Design review of a minibinder against the Rhodanobacter protein required for attachment to host cells

The binder covers a mixed surface of the Rhodanobacter protein required for attachment to host cells: the N-terminal loop, a helical stretch bearing arginines, and a short nonpolar loop that leads into an acidic piece of strand. The starting design has 69 residues and meets this surface mainly through its second and third helices. Every structure and every verdict on binding here comes from computation, with nothing measured.

Target sequence: MKKIPTGAWVVVADGSGARLLRNVGKGLNVSLEQMKLVEPKDLASEGPAGRQPPERSTAETDAATFAKQLARRLNAAALKNEFSHLVLAADPQALGQMRPLLHEETARRMVEELNKSLFRAPLEEIERALKASW

Starting binder: MEEEIRRALERLWRVYRRARREKGGNEDFKRMRKLFRGLLRRVRRDGYTESAYRQIRWQYKQFRRILAQ

In silico complex, binder last:
Amino acid sequence: MKKIPTGAWVVVADGSGARLLRNVGKGLNVSLEQMKLVEPKDLASEGPAGRQPPERSTAETDAATFAKQLARRLNAAALKNEFSHLVLAADPQALGQMRPLLHEETARRMVEELNKSLFRAPLEEIERALKASW
Amino acid sequence: MEEEIRRALERLWRVYRRARREKGGNEDFKRMRKLFRGLLRRVRRDGYTESAYRQIRWQYKQFRRILAQ
């Protein structure tokens, strides 16, 4: 049985961004292609006001906002059935912020969580990390 | 395959019961309980699929994490 199914979405994130990857590996291989680089500005609120919190944000507040917005983006994709399996890799703080916000449809597609910030890692390192977790 | 998945579900059920007993008021547990109930419904409807097995393994880790809090 293949641990990470072909077509699985792999999201690697930290407070500065996320990389949306997909497993295109055949058989038991994990081979990742990058589909999208996501930055905090890409997840900003819709509408004319594009609102920041009324108080001044800190770097920690901005990172927390990004994690929450990323979770909402993943929920929307799950509800549209854009993926059947999901792997999340992020630091523990980001994962803790995201977990309560994951829609049931997102959570039931979870295959693996990695408590590692791999956002800046080369694809080969991410592939290795996914293989080692089994 | 089916036997392996069935045994994994039994292990998940045991860790769920322990988490319910020790962490029943915990918000993470309450969210996972909803997911666990959904998983049981899907197994009853669809049988022991590979997708169910992956979820069983992931949920087991989540209940273990909750117990460690």

Each round makes one mutation in the parent sequence, meaning the best binder so far.

1. Ser51→Asp is expected to reduce affinity sharply. Ser51, on helix 3, only grazes the target's His85, and with aspartate the binder has no reliable placement. A carboxylate may be costly to strip of water at this spot, though there are no new contacts to confirm that.

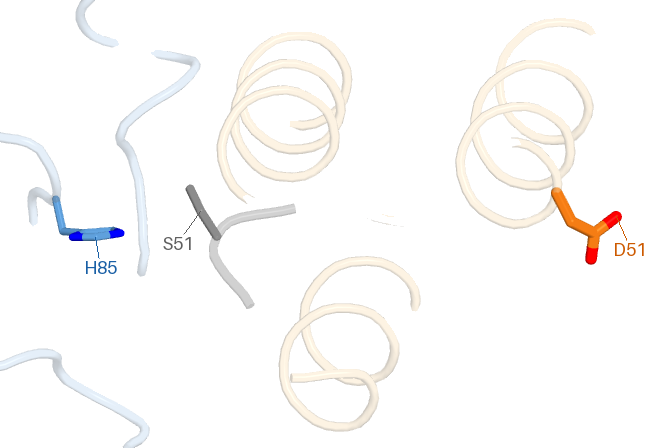
Ser51→Asp is overlaid on the parent's pose near target His85, with the old side chain gray, the new one orange and target residues blue. These views use one predicted model apiece and draw its polar contacts as dashes; the text follows the consensus of the predictions, so the two can differ.

2. Arg41→Tyr is predicted to be very harmful. Arg41, on helix 2, has no consistent contact with the target, yet the variant cannot be positioned with confidence. The contacts do not explain this loss.

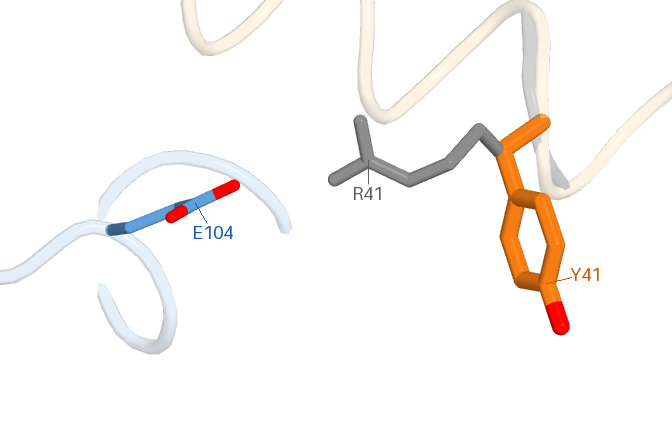
Arg41→Tyr is overlaid on the parent's pose, with target Glu104.

3. With Leu35→Pro, expected affinity falls steeply. Leu35 rests against the target's Glu104 and Ala107, and the proline variant has no dependable bound arrangement. Proline lacks the amide hydrogen that a helix needs, so it probably distorts helix 2 as well as removing the leucine's packing.

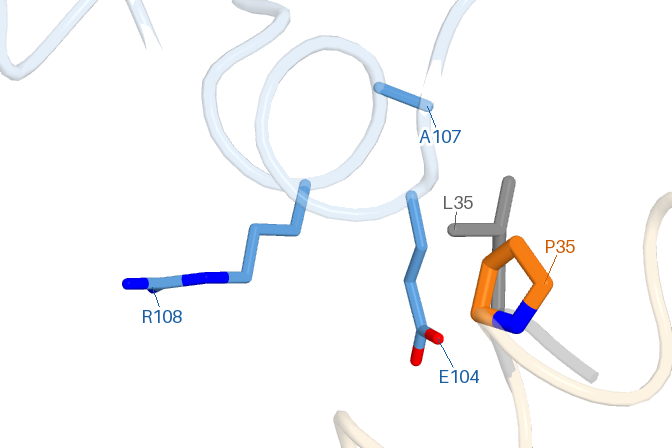
Leu35→Pro is overlaid on the parent's pose beside target Glu104, Ala107 and Arg108.

4. Arg54→Leu is predicted to do substantial harm. From helix 3, Arg54 hydrogen-bonds to the backbone of target Lys2 and lies against target Pro5 and Val111. With leucine, the binding mode becomes uncertain. A shorter side chain with no polar group plausibly gives up a tether to the target's N-terminal loop.

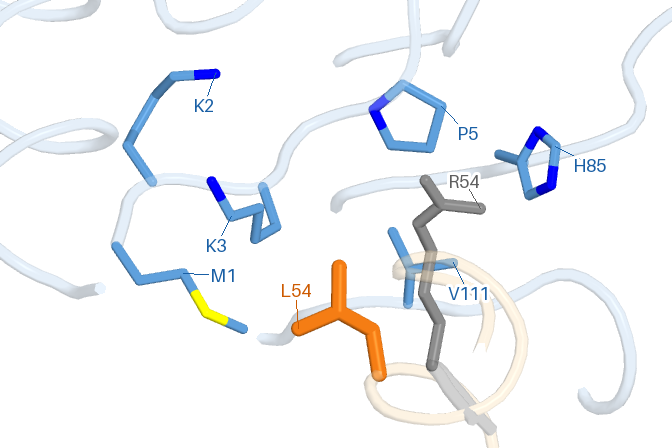
Arg54→Leu is shown with target Lys2, Pro5 and Val111.

5. Glu50→Tyr is expected to reduce affinity greatly. Glu50, early in helix 3, leans on the target's Met1, and no convincing complex emerges with tyrosine. The ring may fit poorly, or the negative charge may matter near the target's lysine-bearing N-terminus. The starting design remains the parent sequence.

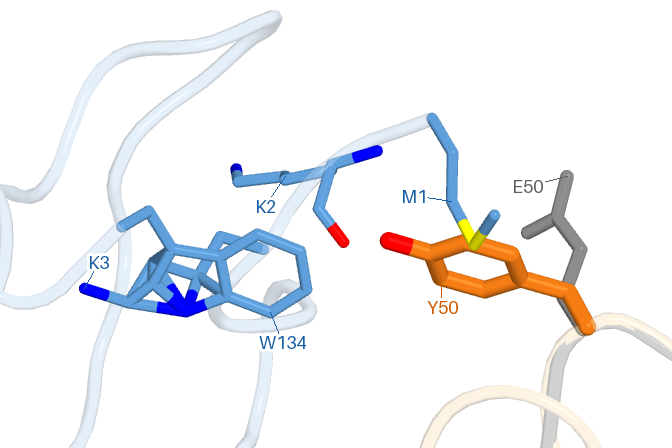
Glu50→Tyr is overlaid on the parent's pose near target Met1, Lys2, Lys3 and Trp134.

6. Arg54→Tyr is expected to enhance affinity greatly. Tyrosine keeps the hydrogen bond to the backbone of target Lys2 and the packing against target Pro5 and Val111, while the binder's Trp58 gains a hydrogen bond to target Glu113. A rigid ring with a polar tip probably suits this nonpolar patch better than a flexible, charged chain, while still reaching the backbone. The mutation joins the parent sequence.

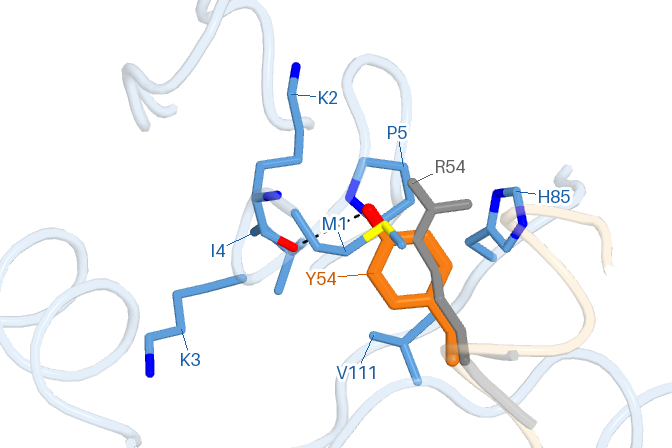
Arg54→Tyr is shown among target Lys2, Ile4, Pro5 and Val111.

7. Trp13→Lys is predicted to be harmless, with no clear gain. Neither side chain makes lasting contact with the target from this site on helix 1, which may be why so large a chemical change matters so little. The parent sequence keeps Trp13.

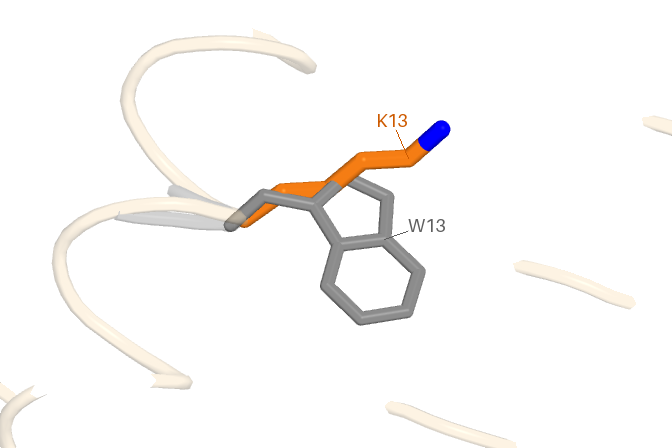
Trp13→Lys is shown with no target residue close enough to draw.

8. Tyr54→Phe brings a large drop in predicted affinity. The ring still covers target Pro5 and Val111 and also lies along target Lys2, Lys3 and Ile4, while binder Glu50 comes against that same Lys2. However, the hydrogen bond to the Lys2 backbone disappears, as does the one from binder Trp58 to target Glu113. Only a hydroxyl has been removed, which suggests that the added packing cannot replace its bond.

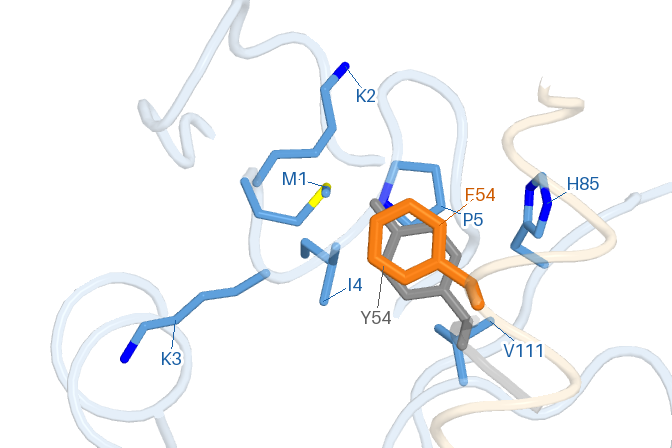
Tyr54→Phe is shown with target Lys2, Lys3, Ile4, Pro5 and Val111.

9. Val43→Ile is predicted to be helpful. Neither residue, on helix 2, engages the target consistently, so the contacts offer no explanation. The extra methyl group might improve packing within the binder, or isoleucine might favor the helix more than valine does. Ile43 is carried forward alongside Tyr54.

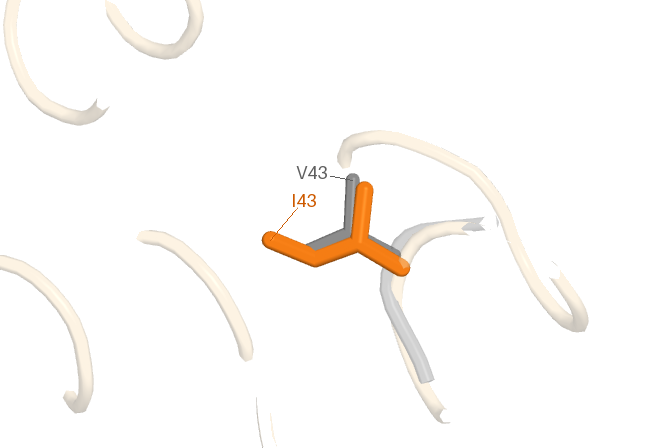
Val43→Ile is shown with no target residue in drawing range.

10. Arg31→Asp is expected to reduce affinity markedly. Arg31 reaches from helix 2 to target Pro100, whereas aspartate holds no regular contact. Binder Ser51 also loses the hydrogen bond it makes to target His85 in the current parent, and binder Trp58 leaves target Val111. The short side chain seems unable to span the gap, which may shift how the whole binder sits.

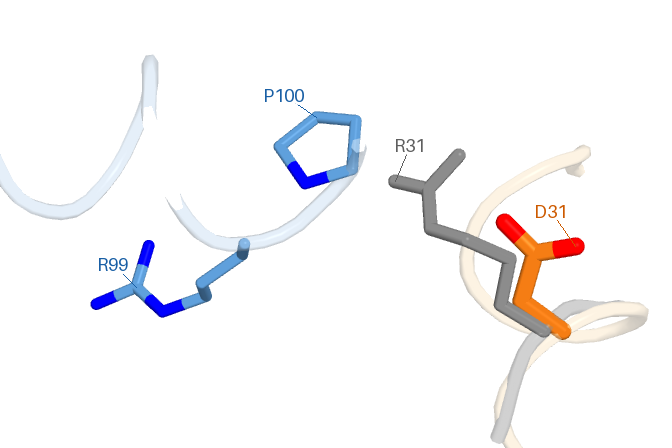
Arg31→Asp is shown with target Arg99 and Pro100.

11. For Gln55→Ile, the predicted harm is severe. Gln55, on helix 3, hydrogen-bonds to the backbone of target Ala107, Arg108 and Met110 and packs against Arg108. Isoleucine merely brushes target Arg108, Met110 and Val111. Binder Leu35 trades target Glu104 for Arg108, binder Tyr54 picks up target Lys3, and binder Trp58 loses its bond to target Glu113. The glutamine amide appears to satisfy backbone groups at the end of a target helix, something a hydrocarbon cannot do.

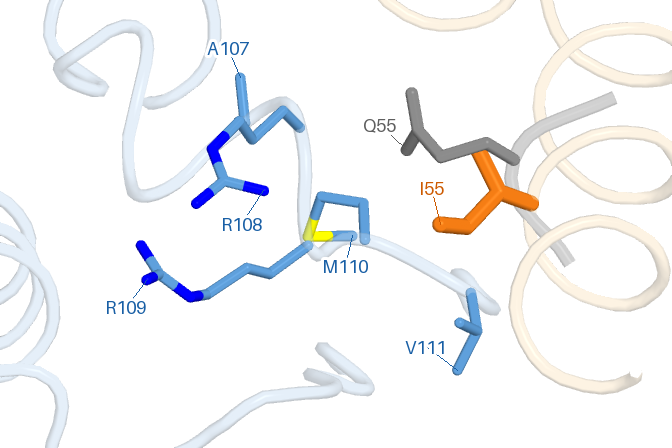
Gln55→Ile is shown beside the target segment from Ala107 to Val111.

12. Tyr54→Leu is expected to reduce affinity. Leucine retains the packing on target Pro5 and Val111 but makes no bond to the Lys2 backbone. The binder's Met1 and Tyr53 both leave the target's Met1, and binder Arg57 loses its hydrogen bond to the backbone of target Lys3. New contacts from binder Leu35 to target Arg108 and binder Glu50 to target Lys3 apparently do not offset this looser hold on the N-terminal loop.

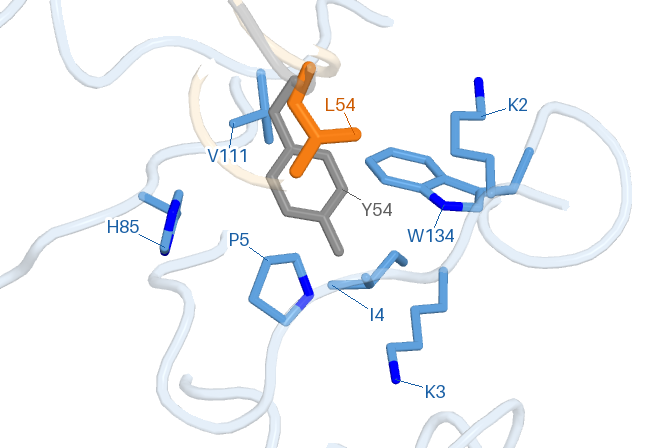
Tyr54→Leu is shown with target Lys2, Lys3, Pro5 and Val111.

13. Leu35→Tyr leaves expected affinity about the same. Tyrosine preserves the packing against target Glu104 and Ala107 and adds a hydrogen bond to the backbone of target Leu102, while binder Arg57 loses its bond to target Lys3. The gain and loss may cancel, and the site seems to have room for a ring. Leu35 stays in the parent sequence.

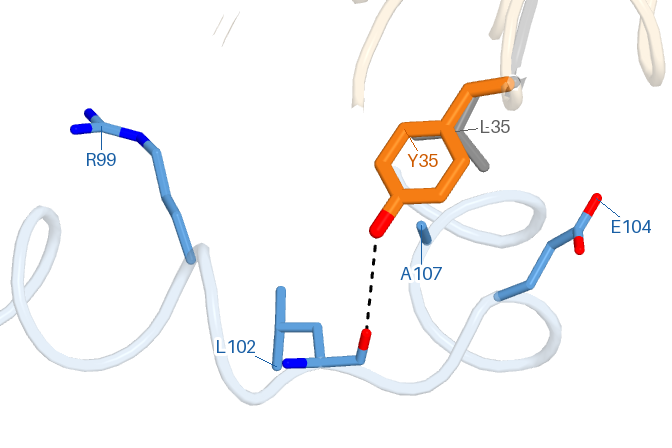
Leu35→Tyr is shown with target Arg99, Leu102, Glu104 and Ala107.

14. Arg57→Trp is predicted to be harmful. This helix 3 position exchanges its hydrogen bond to the backbone of target Lys3 for packing against target Trp134, and binder Trp58 no longer bonds to target Glu113. The aromatic contact seems to be worth less than the polar ones it displaces.

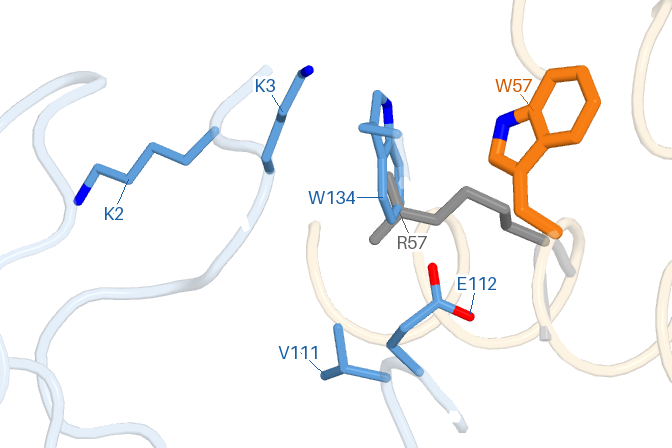
Arg57→Trp is shown with target Lys3, Glu112 and Trp134.

15. A major loss of affinity is expected from Gln55→Asp. Where glutamine bonds to the backbone of target Ala107, Arg108 and Met110, aspartate leaves the binder without a trustworthy placement. It is shorter, cannot donate hydrogen bonds when charged and would be repelled by backbone carbonyls. Together with round 11, this suggests that the site needs a hydrogen-bond donor of the proper reach.

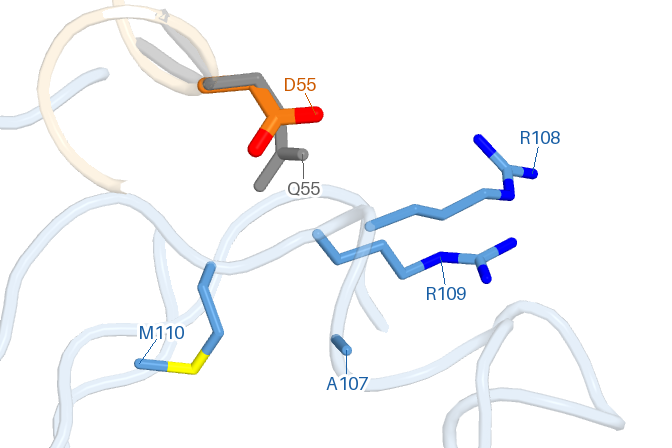
Gln55→Asp is overlaid on the parent's pose beside target Ala107, Arg108, Arg109 and Met110.

16. Trp58→Arg is predicted to be highly harmful. Trp58, on helix 3, spreads across target Met110, Val111, Glu112 and Glu113 and hydrogen-bonds to the last of these. Arginine still touches Met110 and Val111, forms a salt bridge with Glu113 and bonds to the backbone of target Ala107. Binder Arg57 gains a salt bridge to target Glu112 and contact with target Trp134, and binder Gln62 bonds to Glu113. Yet binder Ser51, Gln55 and Arg57 lose their hydrogen bonds to target His85, Ala107 and Lys3, respectively. The new charge pairs probably cannot replace a broad, flat ring and the seating it supports.

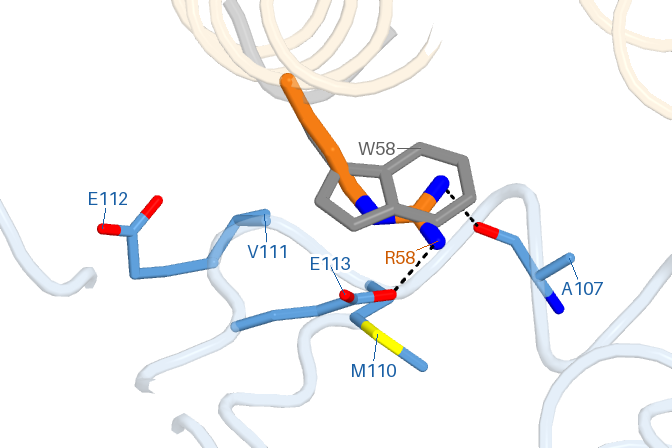
Trp58→Arg is shown with target Ala107, Met110, Val111, Glu112 and Glu113.

17. Arg65→Asp is expected to reduce affinity considerably. Arg65, late in helix 3, lies against target Arg99 despite their like charges. Aspartate offers the opposite charge but makes no stable contact, and the only gain is binder Glu50 touching target Met1. Arginines can pack together through their long chains and flat guanidinium groups, so reach may count for more than charge here.

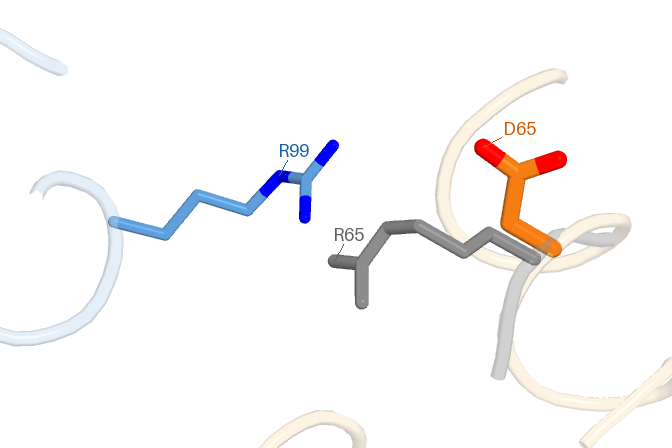
Arg65→Asp is shown with target Arg99.

The best design overall is the parent sequence from round 9, carrying Val43→Ile and Arg54→Tyr. Its predicted affinity is far above that of the starting binder, and its interface is modelled with confidence.

Final binder: MEEEIRRALERLWRVYRRARREKGGNEDFKRMRKLFRGLLRRIRRDGYTESAYYQIRWQYKQFRRILAQ

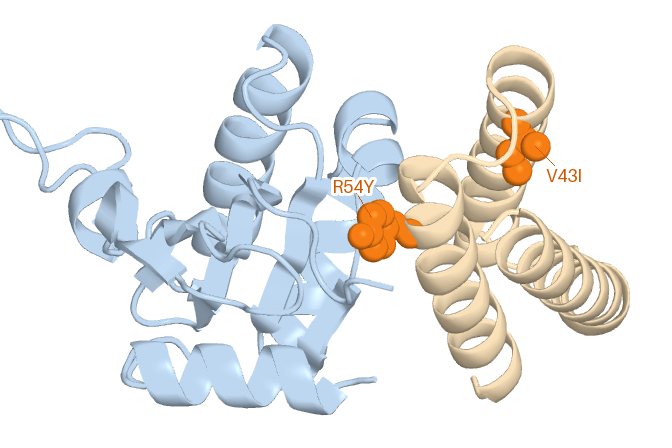
The final complex has the target in pale blue and the binder in pale orange, with the side chains changed by Val43→Ile and Arg54→Tyr as orange spheres.

The predictions favor a binder whose third helix combines packing with hydrogen bonds to the target's backbone. Binder positions 54, 55 and 58 carry the center of the interface. Position 54 does best with tyrosine, which covers target Pro5 and Val111 while bonding to Lys2. Position 55 favors a glutamine amide for the backbone of target Ala107, Arg108 and Met110, and position 58 a tryptophan ring across target Met110 to Glu113.

Around that center, the models prefer long arginine side chains at binder positions 31, 57 and 65, a small serine at 51, and leucine or tyrosine at 35. Binder Glu50 and Arg41 each fare better than tyrosine, and isoleucine is preferred to valine at 43, a reminder that residues without steady target contacts can still matter.

The predictions argue against proline at binder position 35, aspartate at 31, 51, 55 or 65, and purely nonpolar side chains at 54 or 55. They also disfavor giving up backbone hydrogen bonds in return for extra packing or salt bridges.